# Shaping a minibinder for an Acinetobacter oxidoreductase dimerisation domain protein

The target is a pyridine nucleotide-disulphide oxidoreductase dimerisation domain-containing protein from Acinetobacter; the sequence here may be just one domain of it.

Target sequence: MTIVGQSFQQLTQSKAEFVTGFVSYKNQGRAMVLGKNQGAVEVYIETATRKFLGSELFVESAEHMAHLLCWMISEGLSLDEILEKPFYHPTLEEGLRTAFKHARRQLE

The site spans several strands and their neighbouring helices and loops, mixing aromatic rings with polar and acidic side chains. The binder has 90 residues.

Starting design: SELERRVRERFDVVSSSREGLLAIFLMPEDDEDIELIREVFRAFRRWASERGYSVKLDERNIVLLVFDSRGELIVRVRVSDRDAFRRVLQ

Modelled complex:
């Protein structure tokens, strides 16, 4: 398990108002090719500001995804800004878009 | 157990002995999956009750949480969408 930014437990304890975006890697295309299609990624979006607060990665070989997410946190990106970014195909990182879209649907 | 086998066959189960956390990701595809998730929720509620642990249902984040007696989060059972979660709770 890899944590970027604020953890789910930290956000819950601080009584932050946030939603969780989610993606399963079971059927993620690049993950399937690599035989690493197990686990999931969660992303946490603040309800009021739509800022990206943190992520927990329950996947093998999370390091490159975590590196990208760290830069998103460092830049203070919002959900909307993140979804405007290009996601290279095919990569494990493109699965992160699904998690952010899942969060966006909950904020409509 | 039979329930554990059925869950592992249908869903993603991730455990981290290092953090002492069990995370289960439930993506129901049909009504049978909804019933399986209800069984899982009942099992964790009973398991927690037997140990004096607390259970929280967080509808905003679509998750069932189990906290041990010290307040540490030890189980997280996530459902993939809000409508499925609400159906599980009915």
């Amino acid at each position: 398990m890899t944590i970027v930014g604020q953890s789910f437990q930290q956000l819950t304890q601080s009584k932050a108002e946030f939603v969780t975006g989610f993606v399963s890697y079971k059927n993620q295309g690049r993950a399937m090719v690599l035989g690493k299609n197990q686990g999931a990624v969660e992303v946490y979006i603040e309800t009021a500001t739509r800022k990206f607060l943190g992520s927990e990665l329950f996947v093998e070989s999370a390091e490159h995804m975590a590196h990208l997410l760290c830069w998103m946190i460092s830049e203070g990106l919002s959900l909307d800004e993140i979804l405007e970014k290009p996601f290279y195909h095919p990569t494990l990182e493109e699965g992160l878009r699904t998690a952010f879209k899942h969060a966006r649907r909950q904020l409509e | 157990s039979e329930l554990e086998r059925r869950v592992r066959e249908r869903f993603d189960v991730v455990s981290s002995s290092r953090e002492g956390l069990l995370a289960i990701f439930l993506m129901p595809e049909d009504d049978e999956d909804i019933e399986l998730i209800r069984e899982v929720f009942r099992a964790f509620r009973r398991w927690a009750s037997e140990r004096g642990y607390s259970v929280k249902l967080d509808e905003r984040n679509i998750v069932l949480l189990v906290f041990d007696s010290r307040g540490e989060l030890i189980v997280r059972v996530r459902v993939s969408d809000r409508d499925a979660f609400r159906r599980v709770l009915q």

At the outset, binder V14, A23 and F25 lie against target F58, with F25 also reaching target F22. Binder R76 and R78 pair with target E42, and R76 also with target E56.

All structures and binding effects here come from computation, not experiment. Each step changes the working design, the best so far, and is judged against it.

## 1. Position 10

What happens with R to Y at position 10, in the binder's first helix?

Result: Predicted affinity is about the same. Neither side chain holds a steady contact with the target, which probably explains why trading a charge for a ring matters so little. The working design keeps R10.

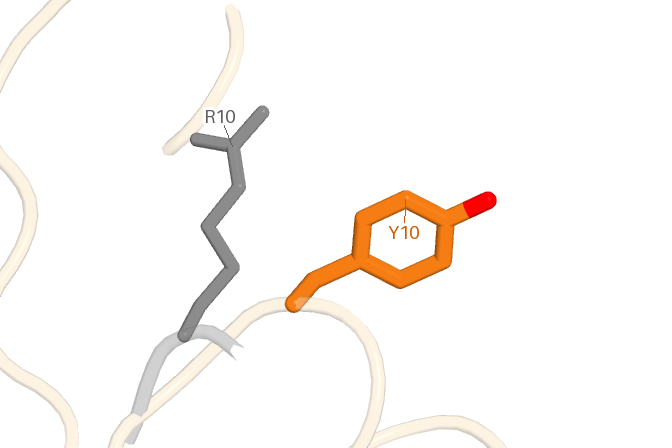
R to Y at position 10, with the old side chain gray and the new one orange; target residues, blue in close-ups, are too distant to appear. Dashes in these pictures mark polar contacts in a single prediction; only those that persist from model to model count as bonds in the text.

## 2. Position 65

How does L to F at position 65, on the fourth strand, fare?

Result: It comes out behind in the prediction, so L65 stays. Both side chains rest against target F8, and the contacts alone do not explain the loss. The larger, stiffer ring may fit this space less comfortably.

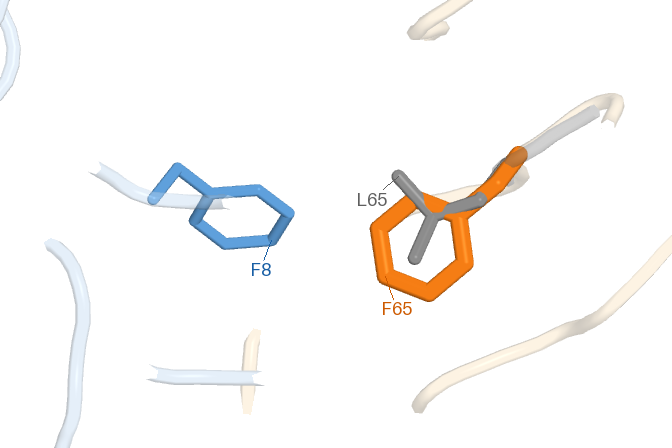
L to F at position 65, beside target F8.

## 3. Position 61

What follows from N to E at position 61, in a binder loop?

Result: The variant is expected to be a weaker binder and is set aside. Binder N61 nestles against target F8, F18 and V19, hydrogen bonding to the F18 and T20 backbone and the T20 side chain. With glutamate, the complex cannot be placed reliably, so its contacts are unknown. An amide both donates and accepts hydrogen bonds, whereas a carboxylate only accepts, a plausible source of the loss.

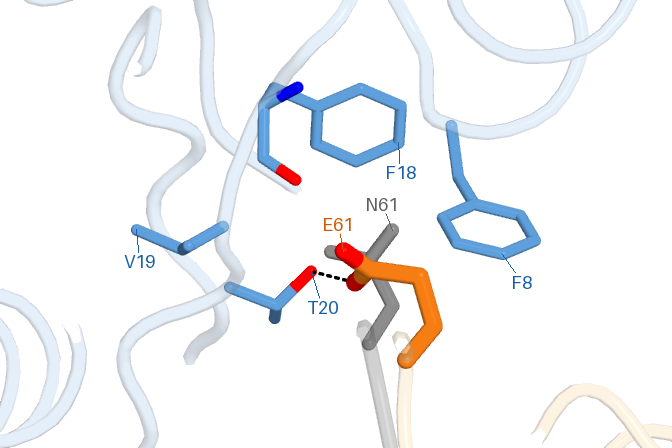
N to E at position 61, with target F8, F18, V19 and T20.

## 4. Position 65

And what about L to W at position 65, back on the fourth strand?

Result: Predicted affinity is far lower, and leucine remains. L65 sits against target F8, but the tryptophan variant yields no trustworthy arrangement to inspect. Together with step 2, this suggests that the cost here grows with bulk.

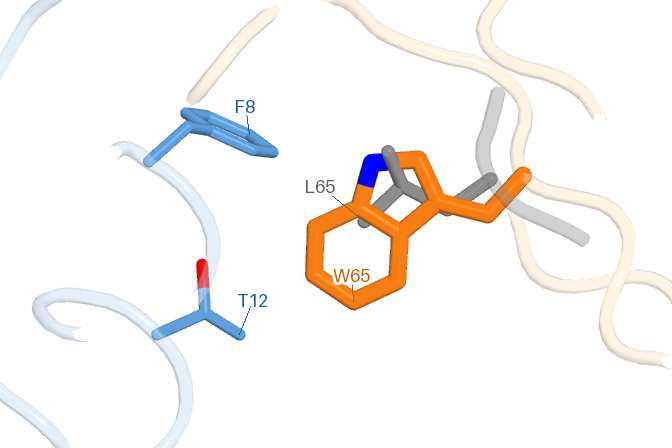
L to W at position 65, near target F8 and T12.

## 5. Position 80

What does S to L at position 80, in a loop, do?

Result: The change is predicted to be damaging and is dropped. Leucine still meets target F22, but the binder's backbone hydrogen bond to target H102 disappears. Binder M27 also leaves target F22 and S24, and binder L73 leaves target F8. The larger side chain may nudge the whole binder out of position.

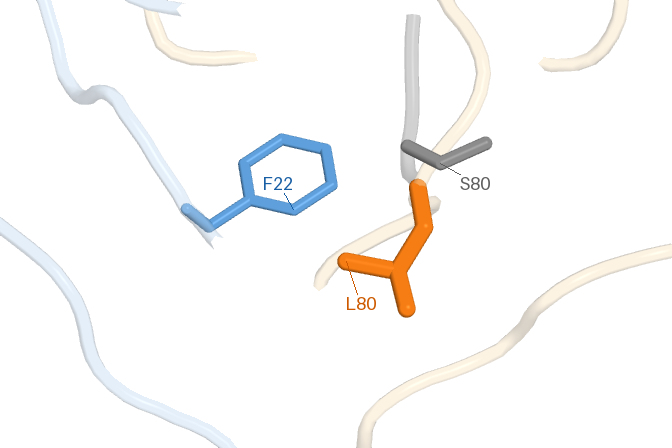
S to L at position 80, beside target F22.

## 6. Position 12

Where does a charge reversal on the first strand, D to K at position 12, lead?

Result: Predicted affinity is lower, so D12 is retained. Aspartate hydrogen bonds to target S24, while lysine lies against target K26 instead. Losing that bond and bringing positive charges together could both contribute.

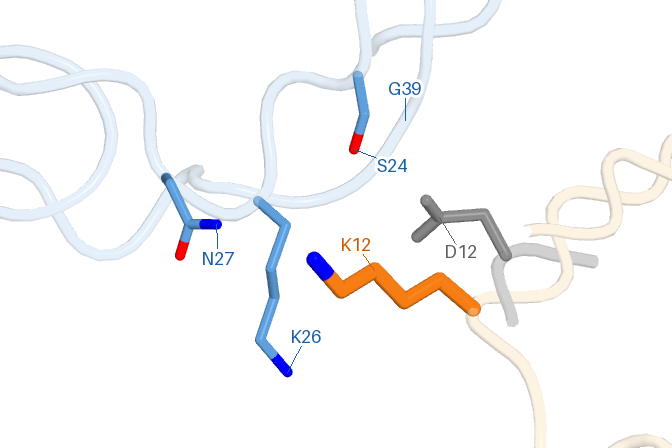
D to K at position 12, with target S24, K26, N27 and G39.

## 7. Position 71

What is the effect of G to Y at position 71, in a loop?

Result: The two designs come out level in the prediction, and G71 stays. Glycine has no lasting target contact, and tyrosine only grazes target Q13, apparently too lightly to matter.

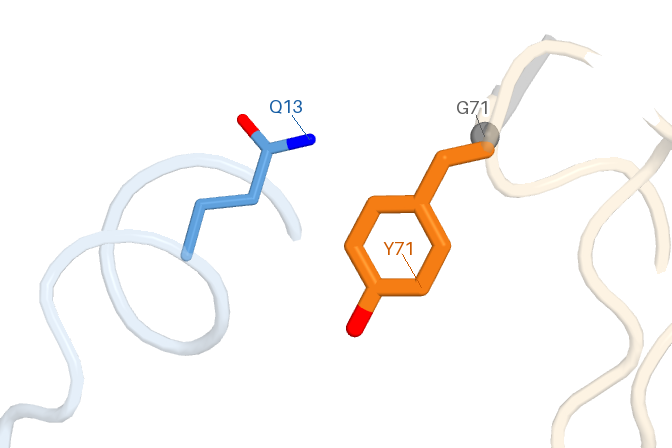
G to Y at position 71, near target Q13.

## 8. Position 63

How does the design respond to V to M at position 63, on the fourth strand?

Result: A weaker binder is expected, and valine is kept. Methionine settles against target F8, which valine only brushes. However, binder N61 loses its hydrogen bond to the target F18 backbone, and binder R78 no longer packs against target E42. The local gain seems to be outweighed by disturbed neighbours.

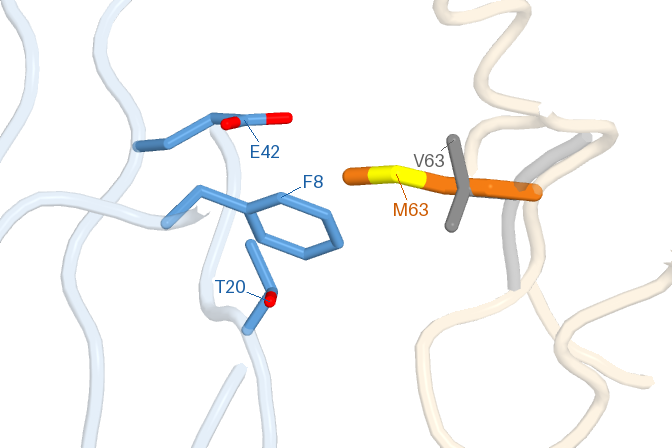
V to M at position 63, with target F8, T20 and E42.

## 9. Position 60

What comes of R to L at position 60, in a loop?

Result: The change is predicted to be tolerated, with no clear gain, so R60 remains. Arginine forms a salt bridge with target E17 and leans on F18; leucine meets target V19 instead. Hydrophobic contact may offset the lost charge pair, or that pair may contribute little.

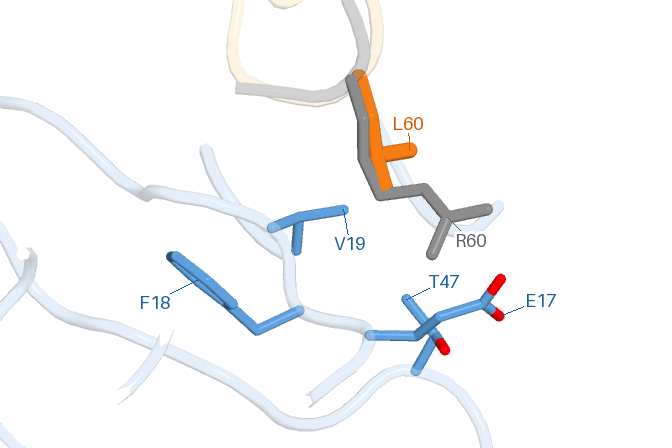
R to L at position 60, with target E17, F18, V19 and T47.

## 10. Position 82

What should we expect from R to N at position 82, in the third helix?

Result: This variant falls behind in the prediction and is not carried forward. Arginine hydrogen bonds to target Q106, whereas asparagine makes no consistent contact. It is probably too short to span the gap.

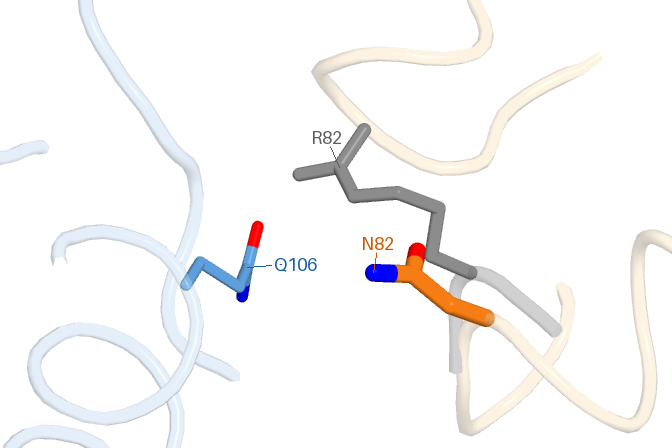
R to N at position 82, near target Q106.

## 11. Position 18

How does R to D at position 18, a charge reversal in a loop, turn out?

Result: Predicted affinity is essentially unchanged, and the binder keeps R18. Neither residue engages the target steadily, so the sign of this charge appears unimportant.

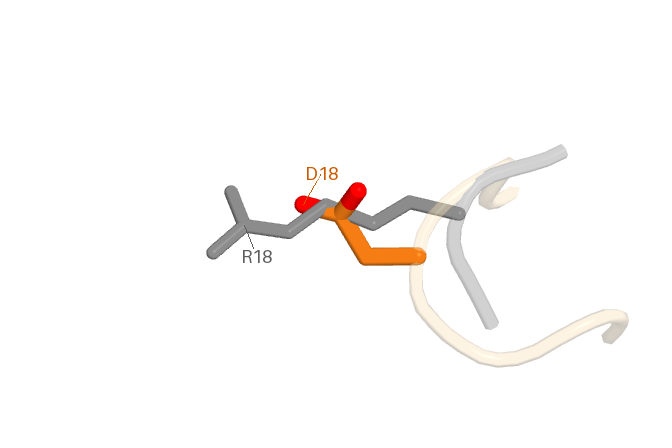
R to D at position 18, with no target residue near enough to show.

## 12. Position 21

What happens with L to F at position 21, on the second strand?

Result: The variant is expected to be a far stronger binder, and F21 enters the working design. Leucine only skims target M1 and F58, while phenylalanine packs against both. Its broad ring likely fills a hydrophobic gap, with methionine and another aromatic ring as suitable partners.

Other contacts shift too and may contribute. Hydrogen bonds appear from binder E19 to the target M1 backbone, from the binder L73 backbone to target Q9, and from binder R76 to target Y44. Both L73 and R76 let go of target F8.

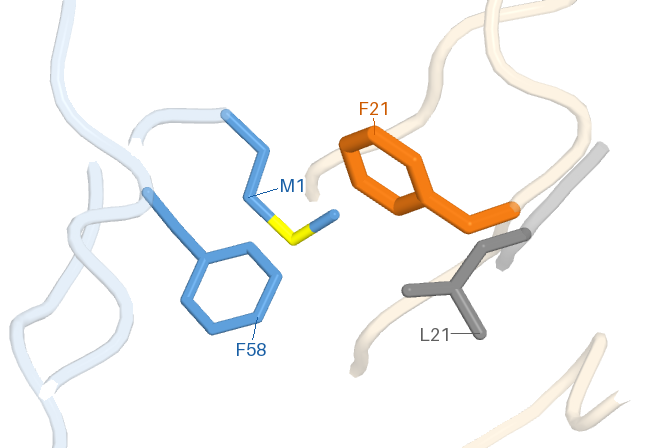
L to F at position 21, with target M1 and F58.

## 13. Position 12

What does D to W at position 12, on the first strand, bring?

Result: It comes out far behind in the prediction and is discarded. Tryptophan lies against target K26 and Q38 but gives up the hydrogen bond to S24. Binder L73 and R76 return to target F8, while binder E19 loses its bond to target M1 and R76 leaves target F58. The added surface seems a poor substitute for a well-placed polar group.

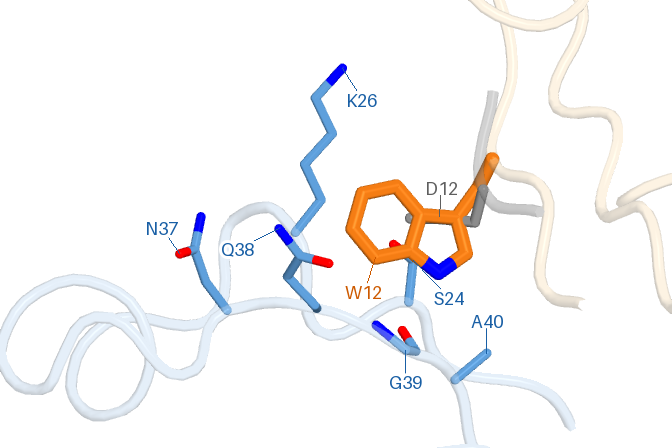
D to W at position 12, with target residues including S24, K26 and Q38.

## 14. Position 27

How does M to I at position 27, in a loop, compare?

Result: Predicted affinity is higher, and I27 joins F21 in the working design. Methionine touches target F22 and S24, isoleucine only F22, so the contacts do not account for the gain. Perhaps the branched, less flexible side chain gives up less freedom when it settles on the ring.

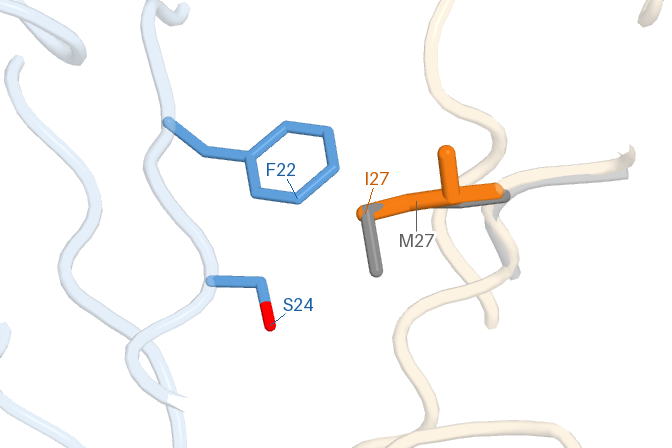
M to I at position 27, with target F22 and S24.

## 15. Position 62

What follows from I to N at position 62, on the fourth strand?

Result: The change is predicted to be severely damaging, so I62 stays. Either residue makes only glancing contact with target Q106. Elsewhere, hydrogen bonds from binder E19 to target M1 and binder L73 to target Q9 vanish, and binder R76 shifts from target F58 to F8. Isoleucine may support the binder's own fold, a job that polar asparagine would do poorly.

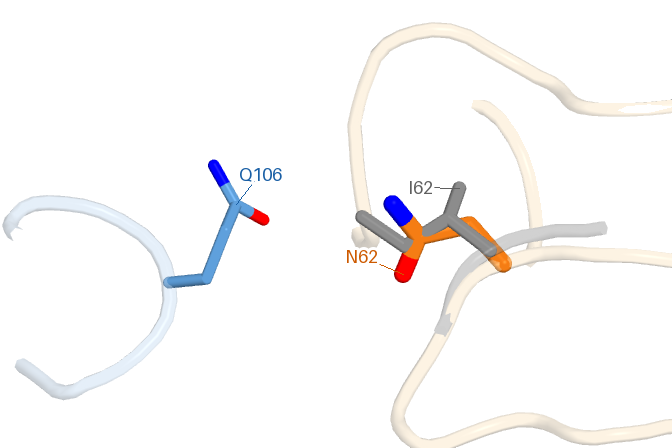
I to N at position 62, near target Q106.

## 16. Position 12

What if the side chain is removed, with D to G at position 12?

Result: Predicted affinity is much lower, and aspartate is retained. Glycine loses the hydrogen bond to target S24 and offers no steady replacement; the bonds to target M1 and Q9 go too. Glycine may also loosen the strand, but lysine, tryptophan and glycine all lack the S24 bond, making that the likeliest shared cause.

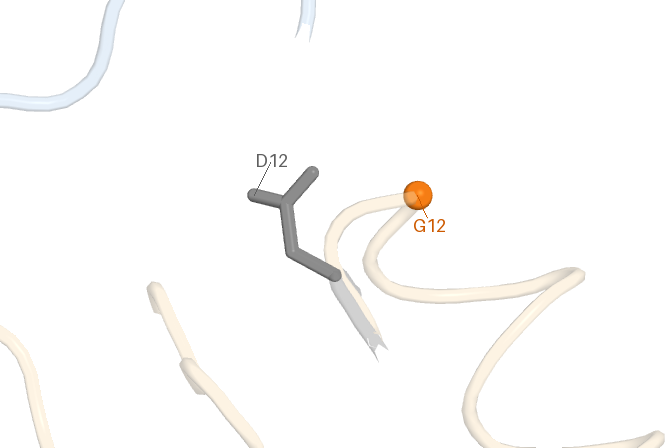
D to G at position 12, with the old binder overlaid on the new pose and no target residue close enough to draw.

## 17. Position 61

How does N to Y at position 61, in its loop, play out?

Result: A much weaker binder is expected, so N61 remains. Tyrosine contacts target F8, T12 and F18 but makes none of asparagine's hydrogen bonds to F18 and T20. Binder S80 also parts from target F22. As with glutamate, the likely lesson is that this spot suits a compact amide.

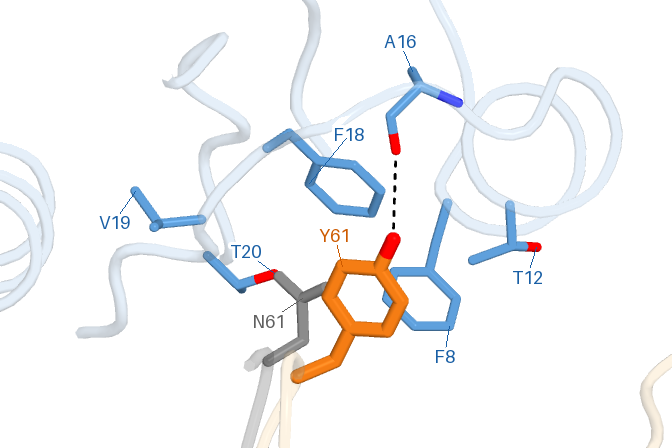
N to Y at position 61, with target residues including F8, T12, F18 and T20.

## 18. Position 15

What is the effect of S to P at position 15, on the first strand?

Result: The variant lands far behind in the prediction, and serine stays. Neither residue has a stable target contact, yet binder E19 loses its bond to target M1 and binder L73 leaves target Q9. Proline restricts the backbone and lacks an amide hydrogen, so it may distort the strand carrying binder D12 and V14.

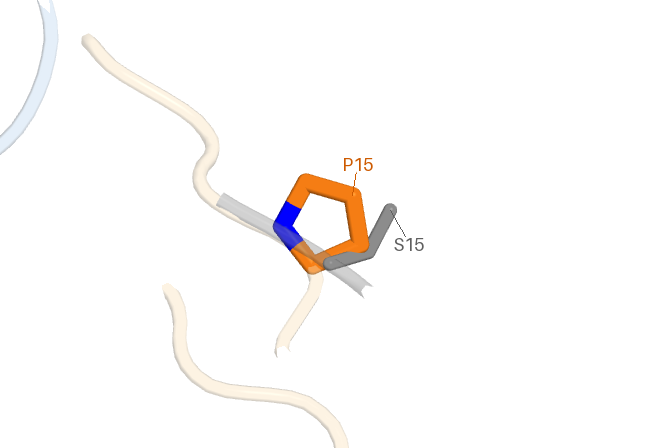
S to P at position 15, with no target residue within drawing range.

## The resulting design

The best design carries L to F at position 21 and M to I at position 27, and its predicted affinity is far higher than that of the start. Its interface is modelled with confidence, though real binding is untested.

Final sequence: SELERRVRERFDVVSSSREGFLAIFLIPEDDEDIELIREVFRAFRRWASERGYSVKLDERNIVLLVFDSRGELIVRVRVSDRDAFRRVLQ

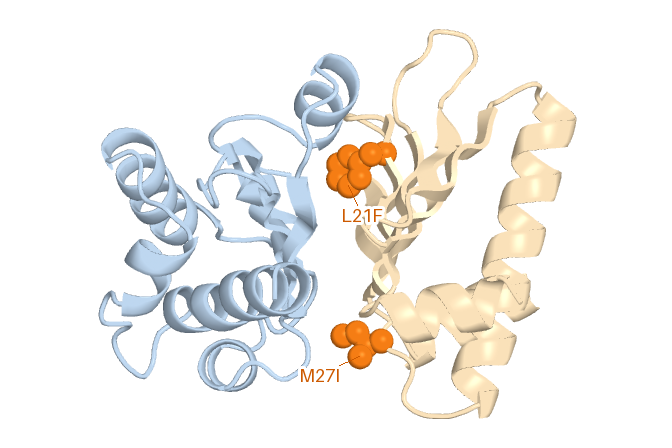
The final complex, with the target pale blue, the binder pale orange and the changed side chains, F21 and I27, as orange spheres.

## What does this target want from a binder?

The predictions favor hydrophobic cover for the target's phenylalanines, sized to each spot. Target F58 takes binder V14, A23 and F25, plus an aromatic ring at position 21 that also reaches target M1. Target F22 takes binder F25 and a branched isoleucine at 27. Near target F8, the modest binder L65 and V63 are preferred to the larger replacements tried.

They also favor precise polar partners: binder aspartate at 12 for target S24, asparagine at 61 for target F18 and T20, and a small serine at 80, whose backbone bonds to target H102. Binder R76 and R78 keep their salt bridges to the target's acidic patch of E42 and E56, though neither is varied. Arginine is preferred to asparagine at 82, although its bond to target Q106 is not among the final contacts.

The predictions disfavor trading these hydrogen bonds for bulk, crowding target F8, and putting proline at 15 or asparagine at 62, where the binder's strands may suffer. The changes tried at binder positions 10, 18, 60 and 71 make little predicted difference.